# Substitutions in a nanobody against proteinase inhibitor I13

The target was proteinase inhibitor I13 (potato inhibitor I) from Handroanthus impetiginosus.

Target sequence: MKNQTQILKSPMETIKHNNLRMPTQGLCEGKQSWPELVGYCGGIAVKIIEKESPGTHAIIVPPDQKNLPLNFVCGRVFVLVDEKGIVERIPIMG

Starting nanobody, numbered sequentially along the chain: EVQLVESGGGLVQTGGSLRLSCTASGSISRFGRMGWYRQVPGTQYELVAGIWDSDRTGYEDSVKGRFTISRDNAKNTLYLQMNSLKPEDTGMYYCAGVDRRSGAISWGQGTQVTVSS

Predicted structure:
Amino acid sequence: MKNQTQILKSPMETIKHNNLRMPTQGLCEGKQSWPELVGYCGGIAVKIIEKESPGTHAIIVPPDQKNLPLNFVCGRVFVLVDEKGIVERIPIMG
Amino acid sequence: EVQLVESGGGLVQTGGSLRLSCTASGSISRFGRMGWYRQVPGTQYELVAGIWDSDRTGYEDSVKGRFTISRDNAKNTLYLQMNSLKPEDTGMYYCAGVDRRSGAISWGQGTQVTVSS
Repeated sequence: MKNQTQILKSPMETIKHNNLRMPTQGLCEGKQSWPELVGYCGGIAVKIIEKESPGTHAIIVPPDQKNLPLNFVCGRVFVLVDEKGIVERIPIMG
Repeated sequence: EVQLVESGGGLVQTGGSLRLSCTASGSISRFGRMGWYRQVPGTQYELVAGIWDSDRTGYEDSVKGRFTISRDNAKNTLYLQMNSLKPEDTGMYYCAGVDRRSGAISWGQGTQVTVSS
């Protein structure tokens, strides 16, 4: 069984009292922001995000949804759209 | 680099109110989302409330209905209105912002909130 002599301790275990446990987008791999997608149809933007960053899930947020999940999650991107379904804010990971 | 500075903490009795402010050295409109975190001594940091640049918000369950996050872009300031305070709200409160173009995170130094019974 064995293992891993602690060499594989994740940075998350060692950073509980450091800034790295707070919204640490510097620890998520890959692209963090899609400024170029403002003005796209939301469905198209979702496809572009997921194609460019495999394993990332883009979630359309309609204008009448006033609350979002509070937590920060690597691999999640909220795509905020207006009443016409057009991306209105820069999508960012988290 | 944008610096965030919290203020408005203090000692208050149970049931009281405080309004925290977080002022940025640059424009807070650069942040795609901002939030307030707290650390209760001996615990991990907890995200208490968040606001996105679309003004959508989110709250931790234990503060819903008591805390309100808001921002004033003209004053480059994020606020946390805390009402009906309880001793379990005691902690160091930090604001943070996520740059909308880069995803980089800025943190403040914190302001202490102490709620006495």

Every structure and outcome here came from a computational prediction, with nothing measured in an assay.

## Round 1: Gly32→Thr/Gly50→Phe

In the starting nanobody, the first reference, Gly32 in CDR1 grazed target Ile92, and Gly50 in CDR2 grazed target Leu70. Gly32→Thr/Gly50→Phe — predicted call: worse.

The variant had no reliable docking position. One or both sites may have lacked room for a side chain, but their effects could not be separated.

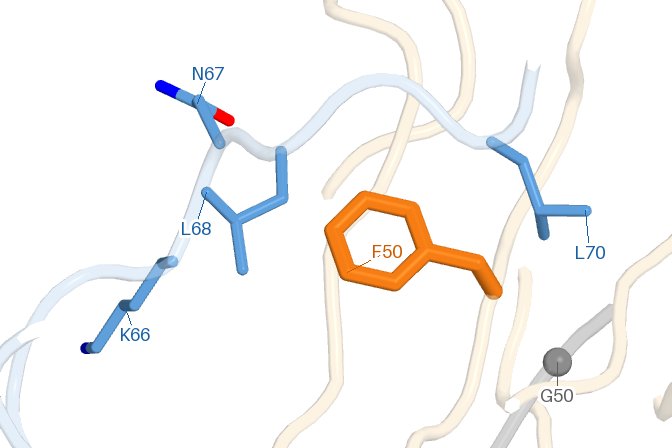
Gly50→Phe near target Lys66, Asn67, Leu68 and Leu70, with the old residue gray, the new one orange and the target's residues blue. The close-ups each come from a single predicted structure, whose polar contacts are dashed; the text goes by what most predictions agree on, which may be fewer bonds.

## Round 2: Ser54→Tyr/Ile105→Ser

Ser54 in CDR2 rested against target Arg89, and Ile105 in CDR3 against target Thr24 and Gln25. Relative to the reference, Ser54→Tyr/Ile105→Ser made the predicted interaction neither stronger nor weaker.

Tyr54 still met Arg89, while Ser105 only brushed its neighbors. The nanobody shifted, its Asp55 gaining a salt bridge to target Lys66 and its Arg56 leaving target Val61. Gains and losses may have canceled, and neither substitution was kept.

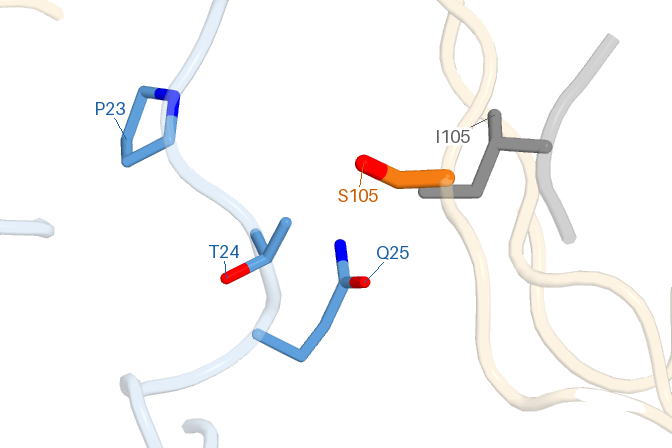
Ile105→Ser beside target Pro23, Thr24 and Gln25.

## Round 3: Gly58→Pro

Gly58 in CDR2 lightly touched target Leu68 and Leu70. The Gly58→Pro variant's predicted affinity probably sank below that of the reference.

No dependable complex emerged. Proline restricts the backbone and might have disturbed the adjacent Thr57, whose main chain hydrogen-bonded to that of target Lys66 and Leu68.

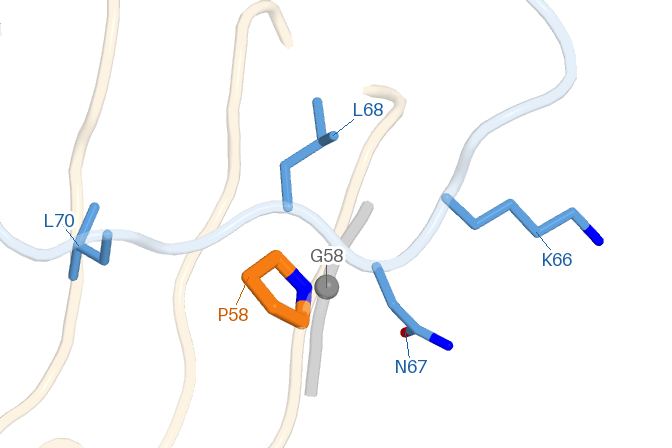
Gly58→Pro with target Lys66, Asn67, Leu68 and Leu70.

## Round 4: Arg33→Ile/Ile105→Phe

Arg33 in CDR1 hydrogen-bonded to the target's Leu70 backbone, leaned on its Ile92 and lay near its similarly charged Arg76. Ile105 contacted target Thr24 and Gln25. In the model, the Arg33→Ile/Ile105→Phe variant looked like a worse binder than the reference.

Its placement was uncertain. Isoleucine's side chain cannot donate arginine's hydrogen bond, a plausible cost, although the bulk of Phe105 could also have mattered.

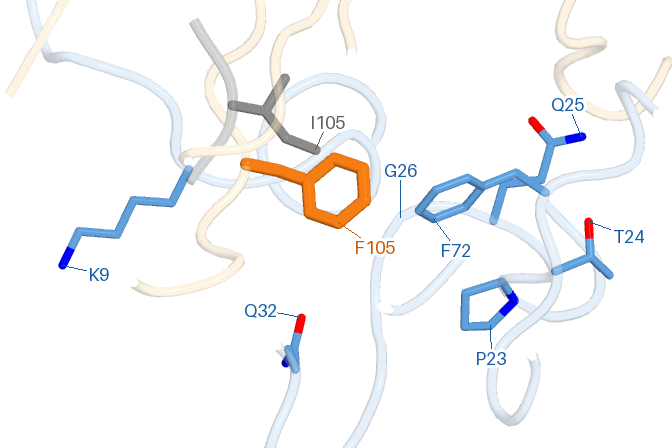
Ile105→Phe among target residues including Pro23, Thr24, Gln25 and Phe72.

## Round 5: Tyr59→Val/Gly103→Met

Tyr59 in CDR2 skimmed target Leu70, and Gly103 in CDR3 skimmed target Gln25 and Gln32. Tyr59→Val/Gly103→Met left the nanobody a far stronger predicted binder, and this variant became the reference.

Val59 remained peripheral, whereas Met103 settled against target Gln32, Ser33 and Ile92. The pose moved, and nanobody Arg101 lost its backbone hydrogen bond to Ser33. Methionine's flexible, nonpolar chain plausibly covered surface that glycine had left bare, but neither substitution was tested alone.

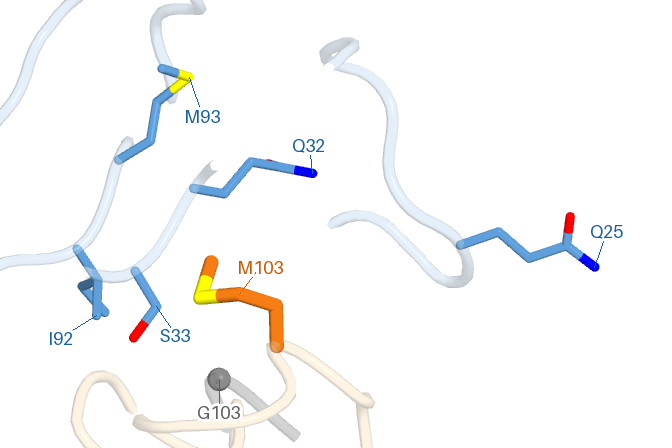
Gly103→Met with target Gln25, Gln32, Ser33, Ile92 and Met93.

## Round 6: Asp55→Tyr/Arg100→Lys

In the new reference, Asp55 in CDR2 formed a salt bridge with target Lys66. Arg100 in CDR3 lay against target Ile90, its backbone hydrogen-bonded to target Ser33. Asp55→Tyr/Arg100→Lys — computed call: worse.

Tyr55 traded the bridge for a hydrogen bond to target Glu88. Lys100 kept arginine's contacts but sat near the positive target Arg89, which lost its salt bridge to nanobody Asp53. Poorer charge pairing may have outweighed new packing elsewhere.

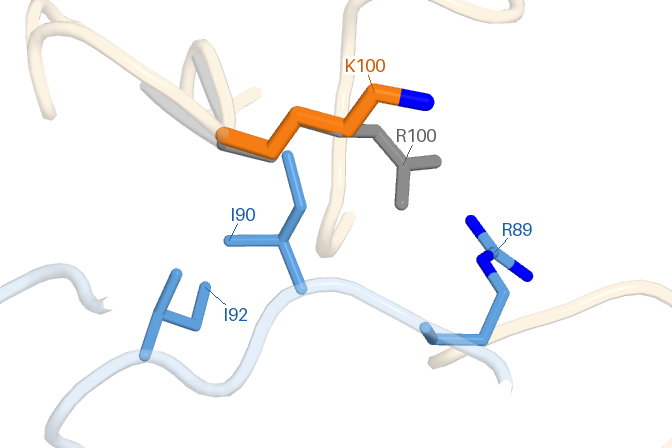
Arg100→Lys near target Arg89, Ile90 and Ile92.

## Round 7: Arg56→Gly/Arg101→Leu

Arg56 in CDR2 lay among target Pro63, Lys66, Leu68 and Leu80, hydrogen-bonding to the Pro63 backbone and forming a salt bridge with target Glu88. Arg101 in CDR3 touched target Pro35 and Ile90. Relative to the reference, Arg56→Gly/Arg101→Leu made the modelled interaction far weaker.

Gly56 scarcely reached Lys66 and Leu68, Leu101 retained only Pro35, and nanobody Asp53 lost its bridge to target Arg89. Emptying the Arg56 site seemed the likelier cause, though Leu101 may have contributed.

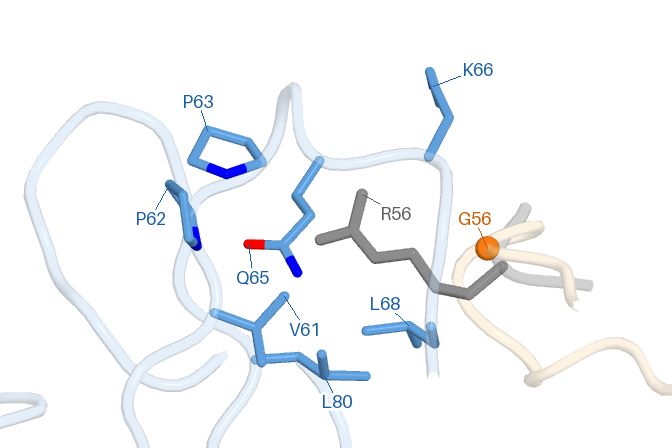
Arg56→Gly amid target residues including Pro63, Lys66, Leu68 and Leu80.

## Round 8: Thr57→Leu

Thr57 in CDR2 made main-chain hydrogen bonds with the backbone of target Lys66 and Leu68. The Thr57→Leu variant's computed affinity probably fell far below that of the reference.

Leu57 preserved those bonds in a shifted pose, so the contacts did not explain the loss. Threonine's branching favors an extended backbone and may have suited this pairing better.

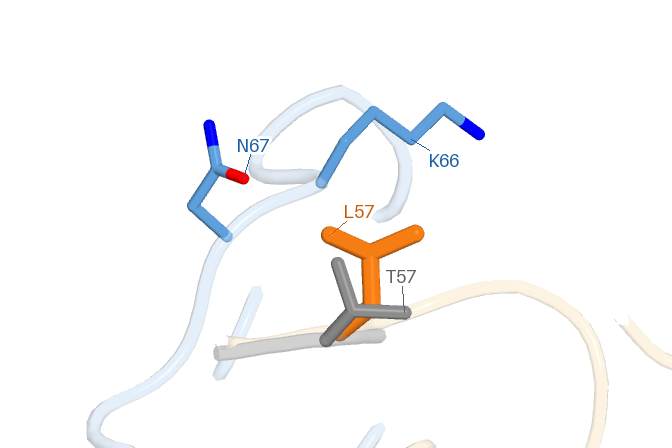
Thr57→Leu beside target Lys66 and Asn67.

## Round 9: Asp55→Gly/Arg100→Met

Asp55 paired with target Lys66, while Arg100 contacted target Ser33 and Ile90. The Asp55→Gly/Arg100→Met variant looked like a much worse predicted binder than the reference.

The variant could not be placed with confidence. Glycine removed the charge facing Lys66 and may have loosened CDR2, but a cost from Met100 could not be excluded.

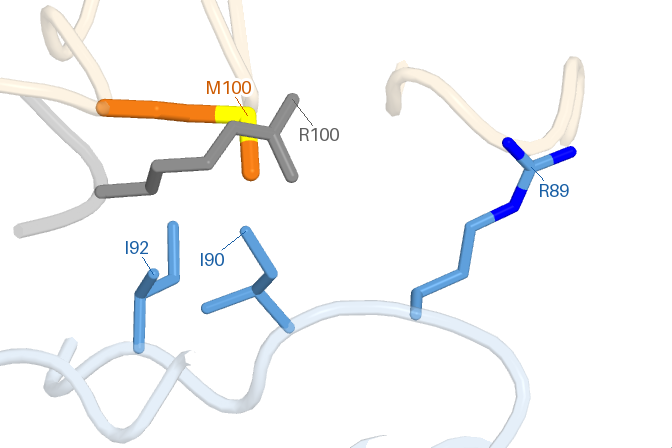
Arg100→Met with target Arg89, Ile90 and Ile92.

## Round 10: Arg33→Asp/Ala96→Tyr

Arg33 hydrogen-bonded to the backbone of target Leu70 and Asn71, close to target Arg76. Ala96 in CDR3 had no consistent partner on the target. Arg33→Asp/Ala96→Tyr left the nanobody a far weaker predicted binder.

No trustworthy pose resulted. Aspartate would relieve repulsion from Arg76, but its carboxylate cannot donate hydrogen bonds to backbone carbonyls. Tyr96 might also have crowded the base of CDR3.

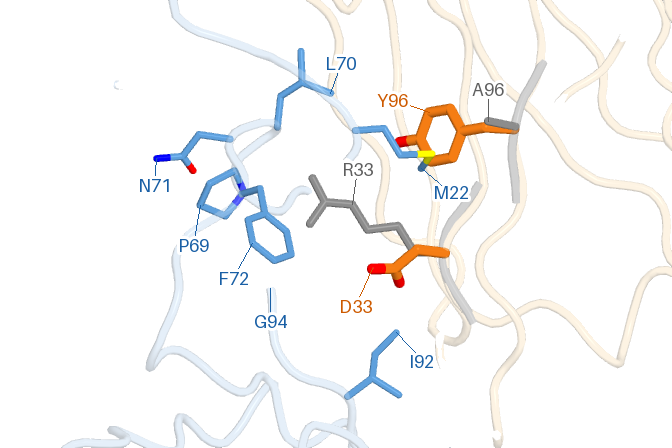
Arg33→Asp/Ala96→Tyr laid onto the reference pose, with target residues including Met22, Leu70, Asn71 and Phe72.

## Round 11: Ile105→Val

Ile105 rested on target Pro23 and Thr24. Ile105→Val — predicted call: no appreciable difference.

The shorter valine merely grazed target Gln25, suggesting that the packing here contributed little, consistent with round 2. The reference kept isoleucine.

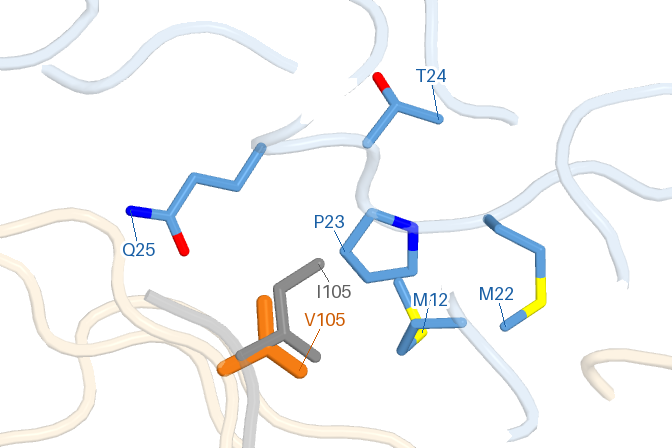
Ile105→Val near target Met12, Met22, Pro23, Thr24 and Gln25.

## Round 12: Arg56→Asn

Arg56 combined packing around target Leu68 and Leu80 with a hydrogen bond to the target's Pro63 backbone and a salt bridge to its Glu88. Relative to the reference, Arg56→Asn made the computed interaction far weaker.

The new contacts were too uncertain to read. Asparagine is polar but short and neutral, so this site probably needed arginine's reach, its charge or both. That also fitted round 7.

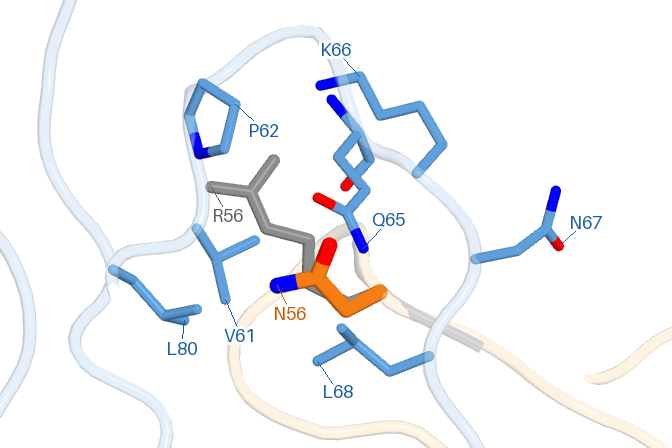
Arg56→Asn laid onto the reference pose, with target residues including Val61, Lys66, Leu68 and Leu80.

## Round 13: Asp55→Tyr

Asp55, the salt-bridge partner of target Lys66, was now changed alone. The Asp55→Tyr variant's expected affinity probably dropped far below that of the reference.

No convincing docking emerged. Every replacement of Asp55 had removed its negative charge and accompanied a loss, suggesting that the charge mattered. Why the same tyrosine fared less badly alongside Lys100 in round 6 was unclear.

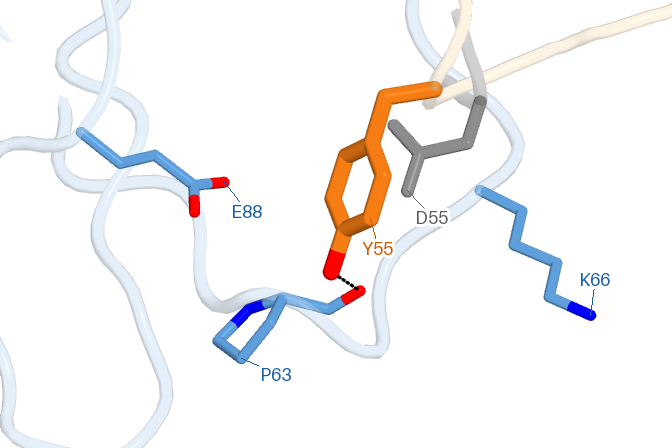
Asp55→Tyr with target Pro63, Lys66 and Glu88.

## Round 14: Val98→Ile

Val98 in CDR3 made no persistent target contact in the reference. The Val98→Ile variant looked like a better binder in the prediction and became the new reference.

Ile98 reached target Phe72. One extra carbon probably closed a gap to the aromatic ring while preserving valine's branched, hydrophobic character.

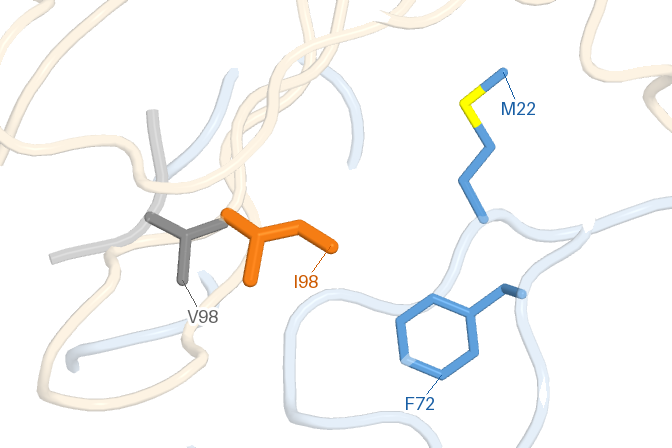
Val98→Ile beside target Met22 and Phe72.

## Round 15: Ser102→Asn

Ser102 in CDR3 had no lasting contact with the target. Ser102→Asn left the nanobody an about equally good predicted binder.

The pose moved, but Asn102 only brushed target Gln25. Exchanging small polar residues at the rim probably changed little, and serine stayed.

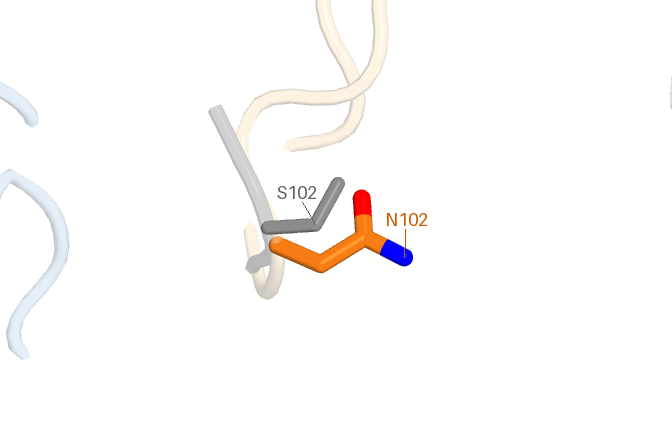
Ser102→Asn, with no target residue near enough to be drawn.

## Round 16: Arg100→Ala

Arg100 still lay against target Ile90 and hydrogen-bonded through its backbone to target Ser33. Arg100→Ala — modelled call: better. This variant became the reference.

Ala100 kept both contacts, so neither required a long side chain. As the pose shifted, the backbone of nanobody Phe31 gained a hydrogen bond to target Arg89, and Asp55 recovered its bridge to target Lys66, absent in the previous reference. Nanobody Asp53 lost its bonds to Arg89 and approached the like-charged target Glu88, while Arg56 lost a hydrogen bond to the target's Gln65 backbone. Removing bulk and positive charge near Arg89 may have allowed a better overall fit.

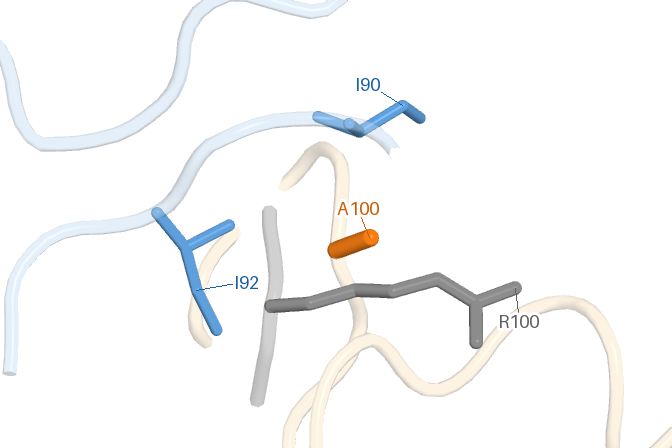
Arg100→Ala near target Ile90 and Ile92.

## Round 17: Asp53→Glu

Asp53 in CDR2 now sat near the negative target Glu88. Relative to the reference, Asp53→Glu made the predicted interaction neither stronger nor weaker.

The longer Glu53 packed against target Arg89 and formed a salt bridge with it. The nanobody shifted and gained framework contacts, but lost hydrogen bonds from its Phe31 to Arg89 and from its Arg56 to the target's Val61 and Val81 backbone. These changes apparently balanced, and aspartate was retained.

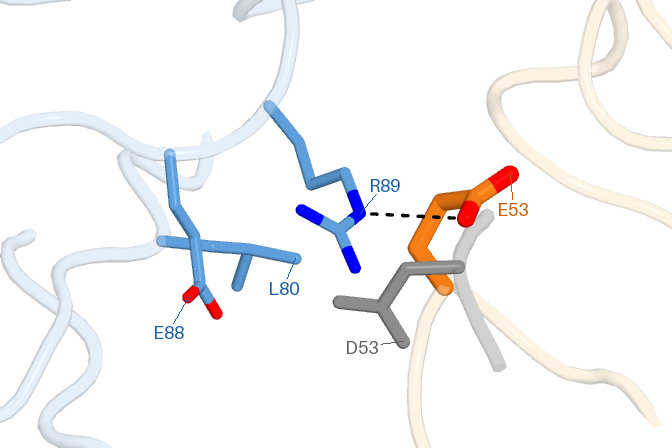
Asp53→Glu with target Leu80, Glu88 and Arg89.

## Round 18: Arg33→Glu

Arg33 hydrogen-bonded to the backbone of target Leu70. The Arg33→Glu variant's predicted affinity probably sank far below that of the reference.

In an altered pose, Glu33 formed a salt bridge with target Arg21 and touched target Ile92. The Leu70 bond disappeared, and framework Trp107 moved from target Met22 to Pro11. The new charge pair apparently could not replace the original anchoring.

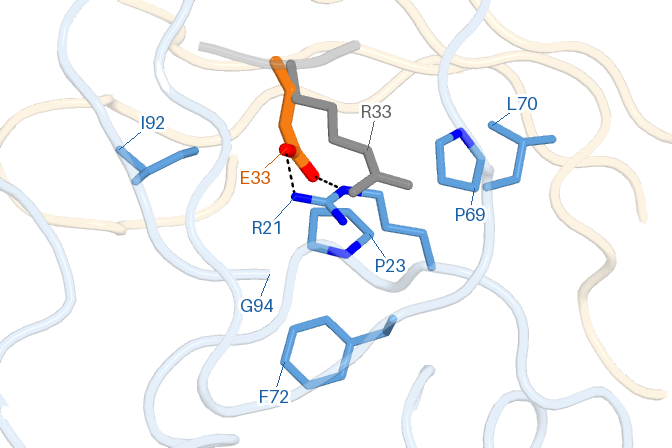
Arg33→Glu among target residues including Arg21, Leu70, Phe72 and Ile92.

## Round 19: Arg33→Trp

Arg33, with its hydrogen bond to target Leu70, was exchanged for an aromatic residue. In the model, the Arg33→Trp variant looked like a worse binder than the reference.

Trp33 made only glancing contact with target Ile92. The pose shifted, and nanobody Phe31 lost its bond to target Arg89. No replacement at position 33 had been seen to keep the Leu70 bond, suggesting that arginine's long, flexible hydrogen-bond donor was what suited the site.

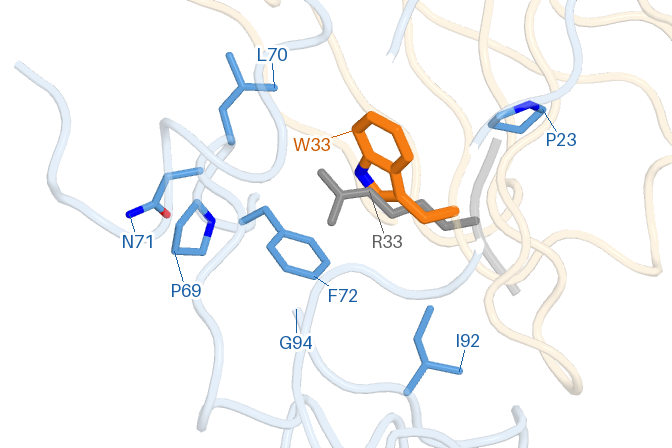
Arg33→Trp among target residues including Leu70, Asn71, Phe72 and Ile92.

## What the predictions favor for this target

The best design came from round 16 and carried Tyr59→Val/Val98→Ile/Arg100→Ala/Gly103→Met. It was predicted to bind far better than the starting nanobody, with a confidently modelled interface.

Final sequence: EVQLVESGGGLVQTGGSLRLSCTASGSISRFGRMGWYRQVPGTQYELVAGIWDSDRTGVEDSVKGRFTISRDNAKNTLYLQMNSLKPEDTGMYYCAGIDARSMAISWGQGTQVTVSS

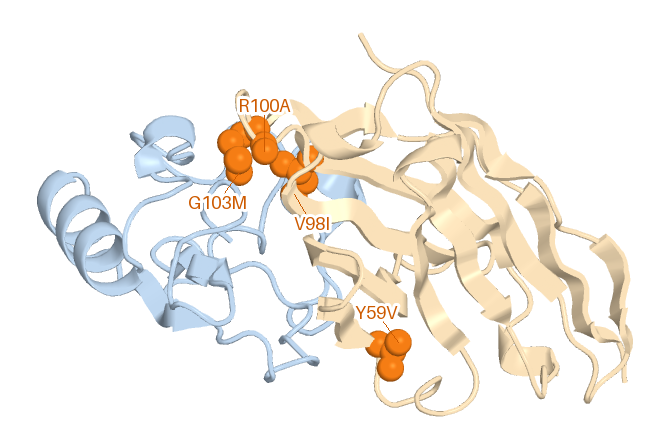
The whole final complex, with the target pale blue, the nanobody pale orange and the side chains that differ from the start as orange spheres.

The predictions favored keeping the nanobody's polar anchors: Arg33 for the target's Leu70 backbone, an acidic Asp55 for its Lys66, and the long, positive Arg56 for its Glu88 and nearby backbone. They also favored Thr57 and Gly58 where the main chains met. Nanobody Leu47, Trp52 and Trp107 supplied hydrophobic contacts but were never varied.

In CDR3, they favored nonpolar residues sized to the site: isoleucine at 98 against target Phe72, and alanine at 100 beside target Ile90. Methionine at 103 covered target Gln32, Ser33 and Ile92, although its benefit was seen only together with Val59. Positions 53, 54, 102 and 105 tolerated some change without gain.

The predictions argued against replacing Arg33, Asp55 or Arg56, against leucine at 57 or proline at 58, and against enlarging Gly32 and Gly50 together. Nor did they reward a new salt bridge that came at the expense of hydrogen bonds to the target's backbone.